Designing a minibinder against a bacterial transposase

The target is a bacterial transposase, or possibly one domain of it: MTSIDLLKFMLPDFLVDHFEVVSANDTEEILHLYFEEKIKPPKEFDTLELVSKGFQDEITIQDFPLRGKLVYLHIKRRRWTNKSNGEIIKRDWTLVAKGTRMTEEFAAFLKEINR

The starting design is a minibinder of 94 residues: HLSSKEFIAMLLSEIAEYKKDGEKNKKENPEGVKANMKAFDFLEELLKSGKSRKEIYDEFAEFVADAVEKGEKISPIVIGKHLTDLRNWAAEEQ

Modelled complex:
Amino acid sequence: MTSIDLLKFMLPDFLVDHFEVVSANDTEEILHLYFEEKIKPPKEFDTLELVSKGFQDEITIQDFPLRGKLVYLHIKRRRWTNKSNGEIIKRDWTLVAKGTRMTEEFAAFLKEINR
Amino acid sequence: HLSSKEFIAMLLSEIAEYKKDGEKNKKENPEGVKANMKAFDFLEELLKSGKSRKEIYDEFAEFVADAVEKGEKISPIVIGKHLTDLRNWAAEEQ
Repeated sequence: MTSIDLLKFMLPDFLVDHFEVVSANDTEEILHLYFEEKIKPPKEFDTLELVSKGFQDEITIQDFPLRGKLVYLHIKRRRWTNKSNGEIIKRDWTLVAKGTRMTEEFAAFLKEINR
Repeated sequence: HLSSKEFIAMLLSEIAEYKKDGEKNKKENPEGVKANMKAFDFLEELLKSGKSRKEIYDEFAEFVADAVEKGEKISPIVIGKHLTDLRNWAAEEQ
């Protein structure tokens, strides 16, 4: 079990349900956590033929300090291409929150990643 | 599985540790530390109140949602984990 695997036990369900923890960078003063959205396409567009189009620009969220260190979350959300018309598709996190009944757990995170 | 007393004691201990970390680092993130300290204080009050598991979860979740709606920098990891743990704890009773 890697140290990244151990971090998953400290994370809220909505984060581990939708994102992979792909790395961590632990310096003396700062803890950096890196997350990538899982590849499963948005359910709200399940009638479309989607192809993975990699990631959107990384966003950074400063979290509460831990063990005397500042904490930064680095989030890569995915995007997809609609094969029929070339349109770029992104997950709508407000729909995810409604569908999972995890709105309160999502509230802070939702504000940052769906803007 | 923990008794209610054990769960409350564990969570109060975790909050105390987070408060120490916040105090050490509030200069570098004053708005985020302030917002989360208020959430910790309210959760401590709820955990000591004698309210049911469901009441504690519902009231804390409402407090967090309101804080985020006002633009406060609530921690996704720390507060989000507290919400997950409280929801699961409340679900065990049902």

The site on the target includes a loop from Asp63 to Lys69 with its flanking strands, a stretch from Met10 to Asp13, and a helical face bearing Glu104, Glu105, Ala108 and Phe109. The binder's first two helices meet the loop, its third lies against the helical face, and its fourth reaches all three regions. Every structure and outcome here is a computed prediction, with nothing measured at the bench. Each round edits the working design, meaning the best one so far.

The binder's Asn25, in the first helix, rests against the target's Pro65. What does N25F do? Predicted affinity rises sharply, and the edit is kept. The phenylalanine still touches Pro65 and also reaches the target's Gly68, Lys69 and Leu70. A broad, nonpolar ring probably covers this bend in the chain better than a small amide can.

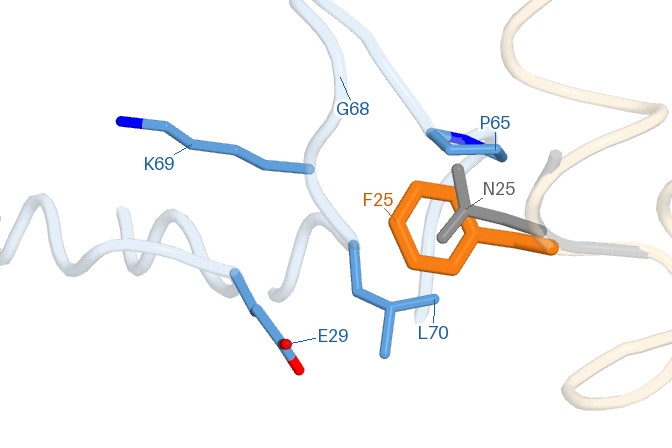
N25F, with the old side chain in gray, the new one in orange, and target residues including Pro65, Gly68, Lys69 and Leu70 in blue. In every panel, a dashed line is a polar contact in that particular model; the description keeps to bonds found in a majority of the models.

In the binder's fourth helix, Ile77 touches the target's Leu11, Asp63 and Leu73, and its backbone hydrogen-bonds to Asp63. How does I77A fare? It is a far poorer predicted binder, and Ile77 stays. The variant cannot be placed reliably on the target, so its contacts are unknown. Alanine's lone methyl group is presumably too small to fill this hydrophobic spot.

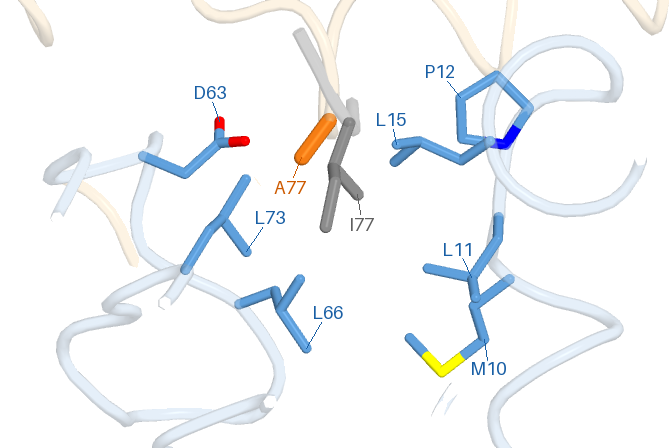
I77A laid onto the earlier design's pose, near target Leu11, Asp63, Leu66 and Leu73.

What about F25N/P76R, which restores the binder's Asn25 and replaces its Pro76, a fourth-helix residue lying against the target's Ala108 and Phe109? The predicted effect is strongly negative, and both edits are dropped. The binder sits differently, with Asn25 making no lasting contact. Arg76 touches the target's Phe9, hydrogen-bonds to the backbone of Leu11 and forms a salt bridge with Asp13. Losing the phenylalanine could explain a large fall by itself, so the arginine's share is unclear.

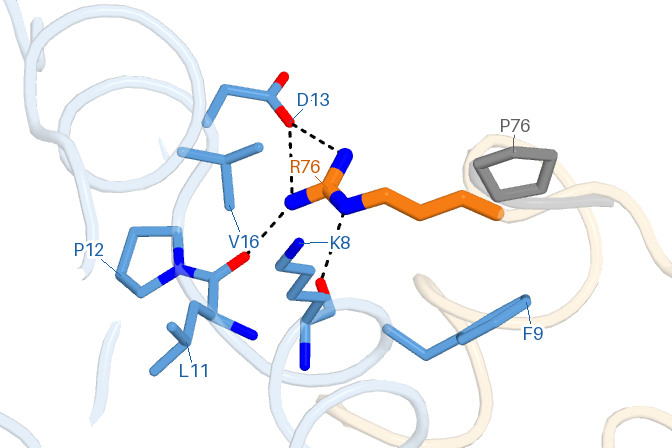
P76R, with the old binder laid onto the new pose, near target Phe9, Leu11 and Asp13.

Ala61, in the binder's third helix, sits against the target's Glu104. What follows from A61E? Predicted affinity falls, so the alanine remains. The glutamate still touches Glu104, but this brings two negative charges close together, and they probably repel.

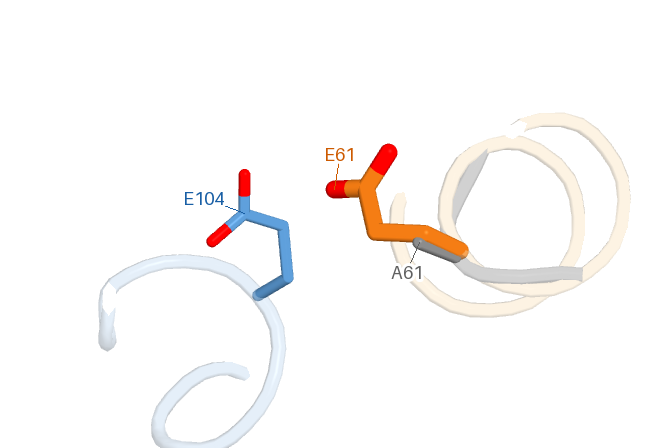
A61E beside target Glu104.

Suppose the binder's Pro76, still against the target's Ala108 and Phe109, takes the edit P76I. Which way does the prediction move? The result is a far better predicted binder and becomes the working design. Ile76 keeps both neighbors, adds the target's Ile61 and Leu73, and makes a backbone hydrogen bond to Asp63. Nearby, the binder's Lys73 gains a hydrogen bond to the backbone of the target's Gln62. Isoleucine likely helps by filling the hydrophobic space between strands and helix, and by supplying the backbone NH that proline lacks.

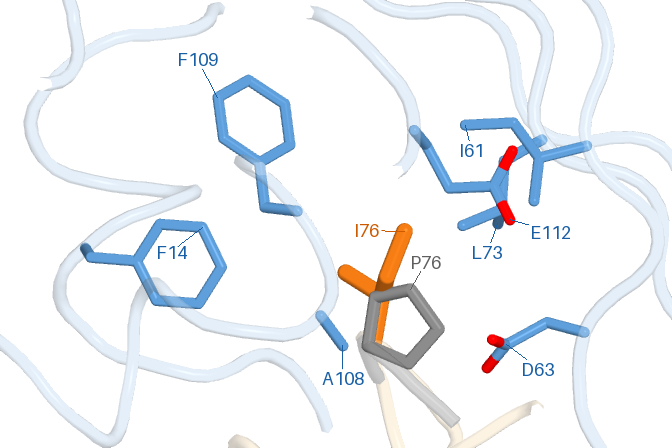
P76I among target Ile61, Asp63, Leu73, Ala108 and Phe109.

The binder's Val68, in the third helix, meets the target's Ala107, Ala108 and Lys111. What is the effect of V68L? The predicted effect is negative, and valine stays. Leucine touches Ala108 and Phe109 instead, while the binder's Ile76 loses its contact with Ala108. The longer side chain may disturb the close fit against the target's helix.

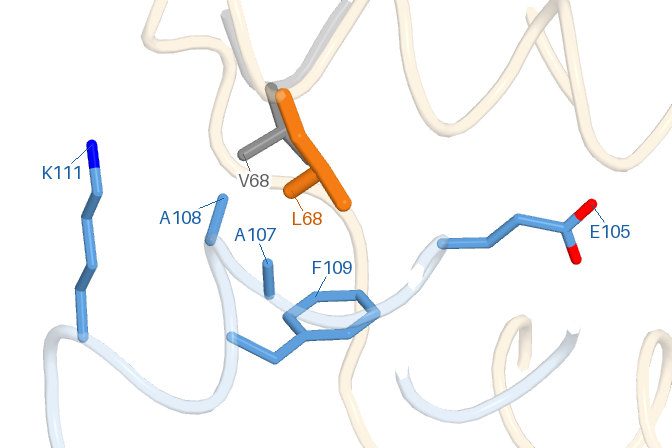
V68L near target Ala107, Ala108, Phe109 and Lys111.

In the loop before the binder's fourth helix, Ser75 hydrogen-bonds to the target's Asp63. What happens with S75V? Predicted affinity falls steeply, and the edit is discarded. Valine lies against the target's Asp63 and Phe64 but has no hydroxyl to offer. The likely cost is covering a charged carboxylate while taking away its hydrogen-bond partner.

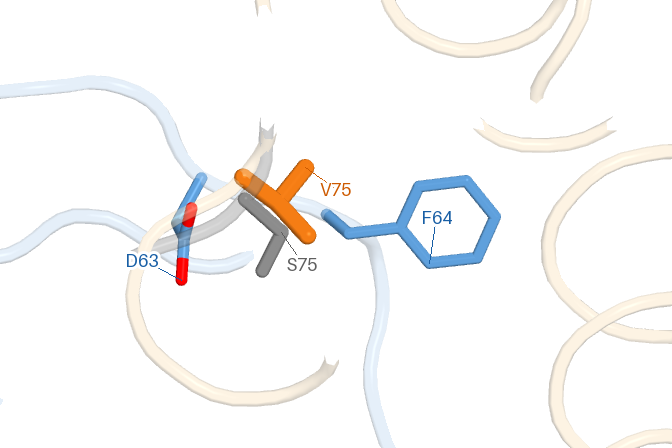
S75V beside target Asp63 and Phe64.

Met37, in the binder's second helix, has no consistent contact with the target. Does M37N make a difference? Predicted affinity is essentially unchanged, and the working design keeps methionine. Asparagine finds no regular partner on the target either, which suggests that this position lies outside the interface.

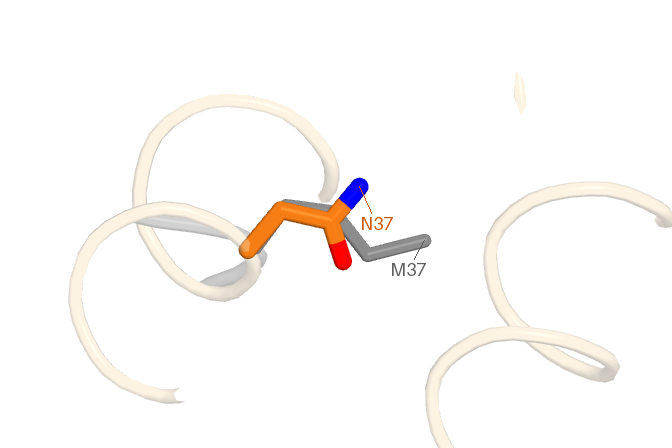
M37N, with no target residue close enough to be drawn.

Lys81, in the binder's fourth helix, lies along the target's Met10 and Leu11. How does K81L compare? It makes a poorer predicted binder and is set aside. Leucine keeps those neighbors and adds the target's Pro12, so local packing does not explain the result. Changes elsewhere may matter, including a lost hydrogen bond between the binder's Thr84 and the target's Glu105.

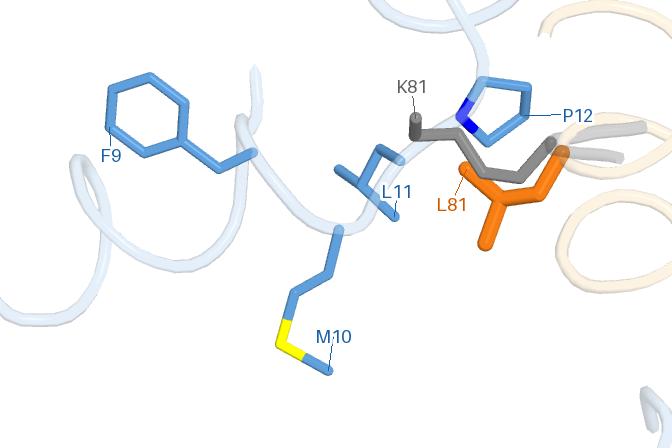
K81L near target Met10, Leu11 and Pro12.

K81R/L83E changes that same lysine along with Leu83, a residue of the same helix that touches the target's Glu105. What does the pair do? The predicted effect is negative, and neither edit is kept. Arg81 touches the target's Met10 and hydrogen-bonds to the backbone of Leu11, while Glu83 meets the target's Met102 and Glu105. An acid beside Glu105 may be unfavorable, but the effects of the two edits cannot be separated.

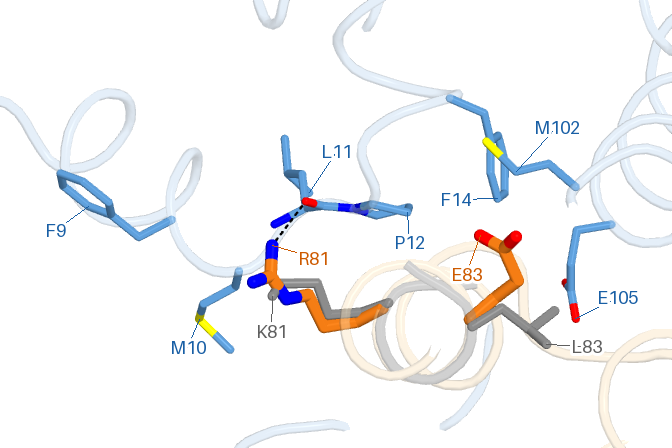
K81R/L83E near target Met10, Leu11, Met102 and Glu105.

And if the binder's Leu83, against the target's Glu105, changes alone through L83V? Predicted affinity falls, leaving leucine in place. Valine touches the target's Phe106 instead, and the binder's Thr84 loses its hydrogen bond to Glu105. Leucine may suit this position because it has enough length to reach Glu105 without bringing a like charge.

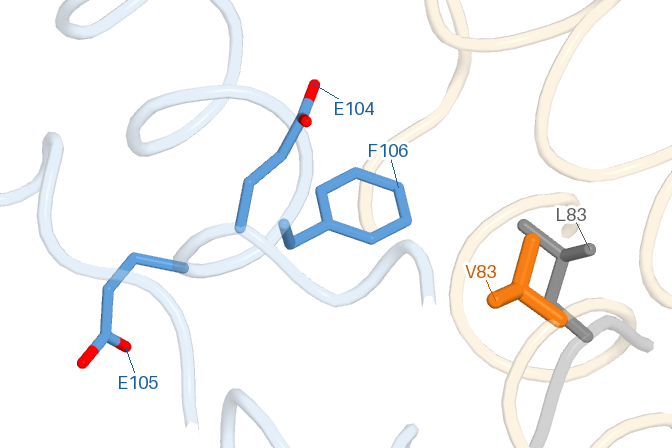
L83V near target Glu104, Glu105 and Phe106.

The binder's Ile76 sits among the target's Ile61, Leu73, Ala108 and Phe109. What comes of I76F? This is a much poorer predicted binder, so isoleucine stays. The backbone bond to the target's Asp63 survives, as does the contact with Phe109, but the ring meets Phe14 and Leu15 in place of Ile61, Leu73 and Ala108. The pocket seems to select for shape as well as hydrophobicity, fitting a branched chain better than a large, flat ring.

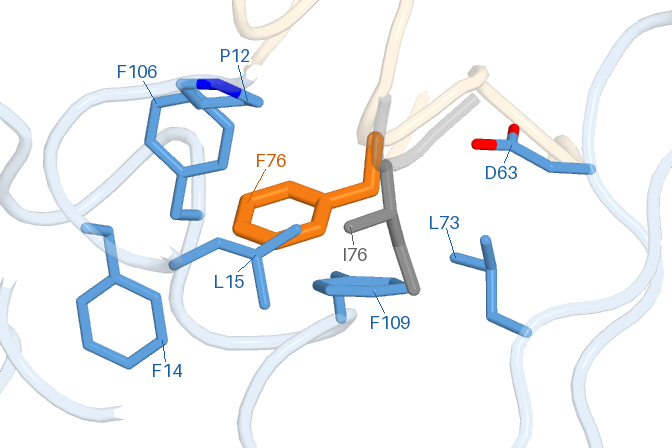
I76F among target Phe14, Leu15, Asp63, Leu73 and Phe109.

Tyr57, in the binder's third helix, only grazes the target's Glu104 and Glu105, and Gly71, in the binder's next loop, just brushes the target's Lys111. Where does Y57K/G71D lead? The predicted effect is positive, and both edits enter the working design. Asp71 lies against Lys111 and forms a salt bridge with the target's Arg115, while Lys57 holds no persistent contact. The new charge pair is a plausible reason, although a lysine in the vicinity of the target's glutamates could also help, and neither edit is tested alone.

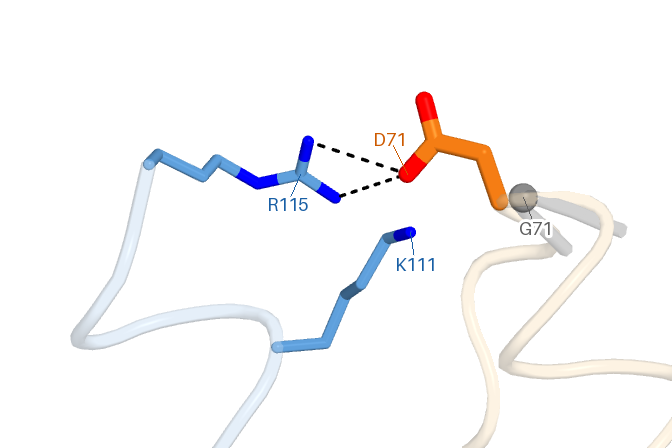
G71D beside target Lys111 and Arg115.

In the binder's fourth helix, Thr84 touches the target's Asp13 and hydrogen-bonds both to that residue's backbone and to Glu105. What should we expect of T84E? Predicted affinity stays about level, and threonine is retained. Glutamate keeps the bond to the Asp13 backbone and adds contact with the target's Pro12, but it gives up the bond to Glu105 and puts its charge near that of Asp13. The gains and costs may roughly cancel.

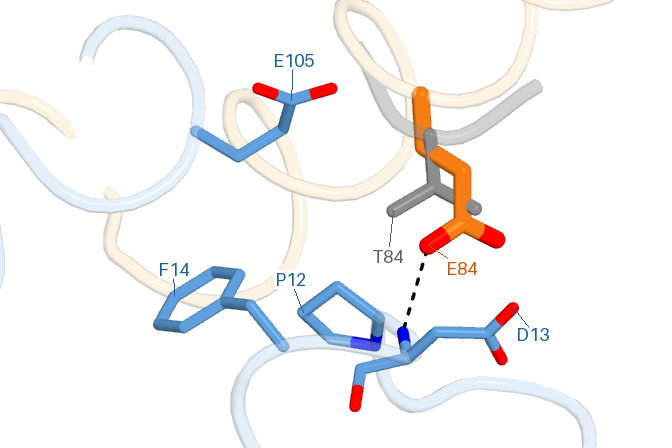
T84E near target Pro12, Asp13 and Glu105.

The binder's Val68 contacts the target's Ala107, Ala108 and Lys111, while Gly80, in the binder's fourth helix, scarcely reaches the target's Pro12 and Glu105. How does V68W/G80L turn out? Predicted affinity falls a long way, and the pair is dropped. Trp68 spreads over the target's Glu104, Glu105, Ala107 and Ala108, Leu80 rests on Pro12 and Glu105, and the binder's Asp71 loses its salt bridge to Arg115, pairing with Lys111 instead. Added bulk may upset an already close fit, though either edit could be responsible.

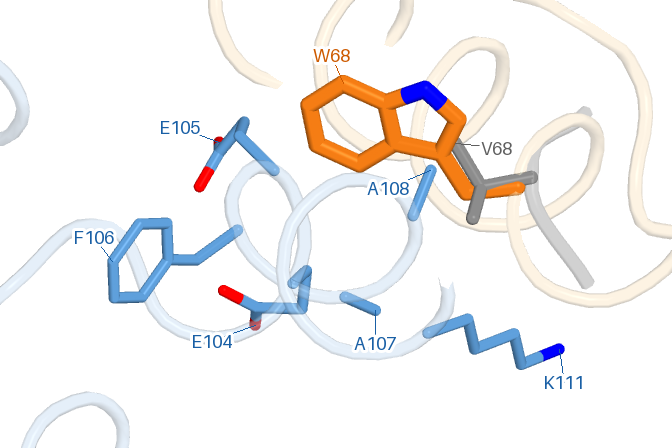
V68W near target Glu104, Glu105, Ala107, Ala108 and Lys111.

The binder's Ile77 now touches the target's Leu11, Pro12, Leu66 and Leu73, with its backbone bonded to Asp63. What does I77V bring? The predicted effect is about neutral, and isoleucine remains. Valine lets go of Pro12 and Leu66 but keeps Leu11, Leu73 and the backbone bond. Taken with the alanine result, this suggests that the position needs a branched hydrophobic side chain but can spare one carbon.

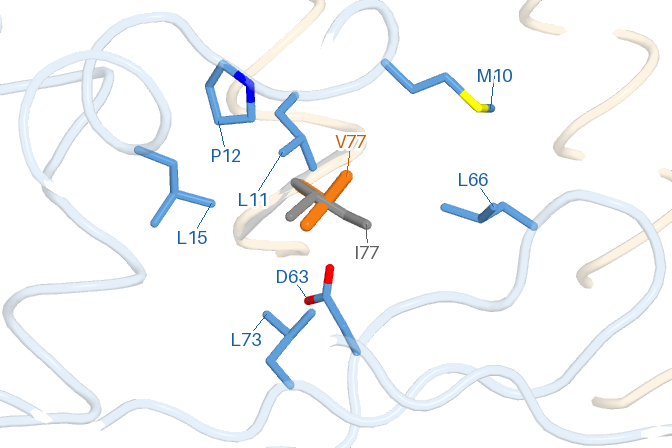
I77V among target Leu11, Pro12, Asp63, Leu66 and Leu73.

The best design overall carries N25F/Y57K/G71D/P76I and is a far better predicted binder than the start, with a confidently modelled interface. Its sequence is: HLSSKEFIAMLLSEIAEYKKDGEKFKKENPEGVKANMKAFDFLEELLKSGKSRKEIKDEFAEFVADAVEKDEKISIIVIGKHLTDLRNWAAEEQ

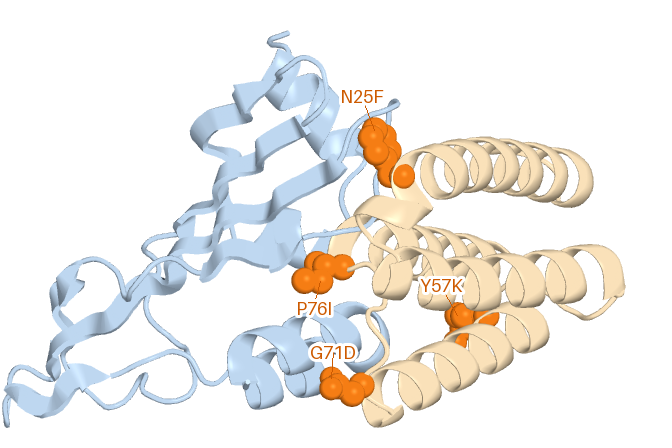
The whole final complex, with the target in pale blue, the binder in pale orange and the side chains that differ from the start as orange spheres.

So what does this target want from a binder? The predictions favor an interface centered on binder positions 75 to 77. Serine at 75 and the backbone at 76 and 77 hydrogen-bond to the target's Asp63, while isoleucine at 76 and isoleucine or valine at 77 fill the hydrophobic space around the target's Leu73. They also favor phenylalanine at binder position 25, covering the target from Pro65 to Leu70. Around these anchors, the preferred binder residues are a small Ala61, a compact Val68, Lys81 and Leu83, with Lys57 and Asp71 favored as a pair and the aspartate facing the target's Lys111 and Arg115.

In the binder, the predictions argue against losing the hydroxyl at 75, placing proline or phenylalanine at 76, shrinking 77 to alanine, shortening 83 and adding bulk at 68. They also disfavor an acid at 61, next to the target's Glu104, although one is tolerated at 84, where it keeps a hydrogen bond to the target's backbone.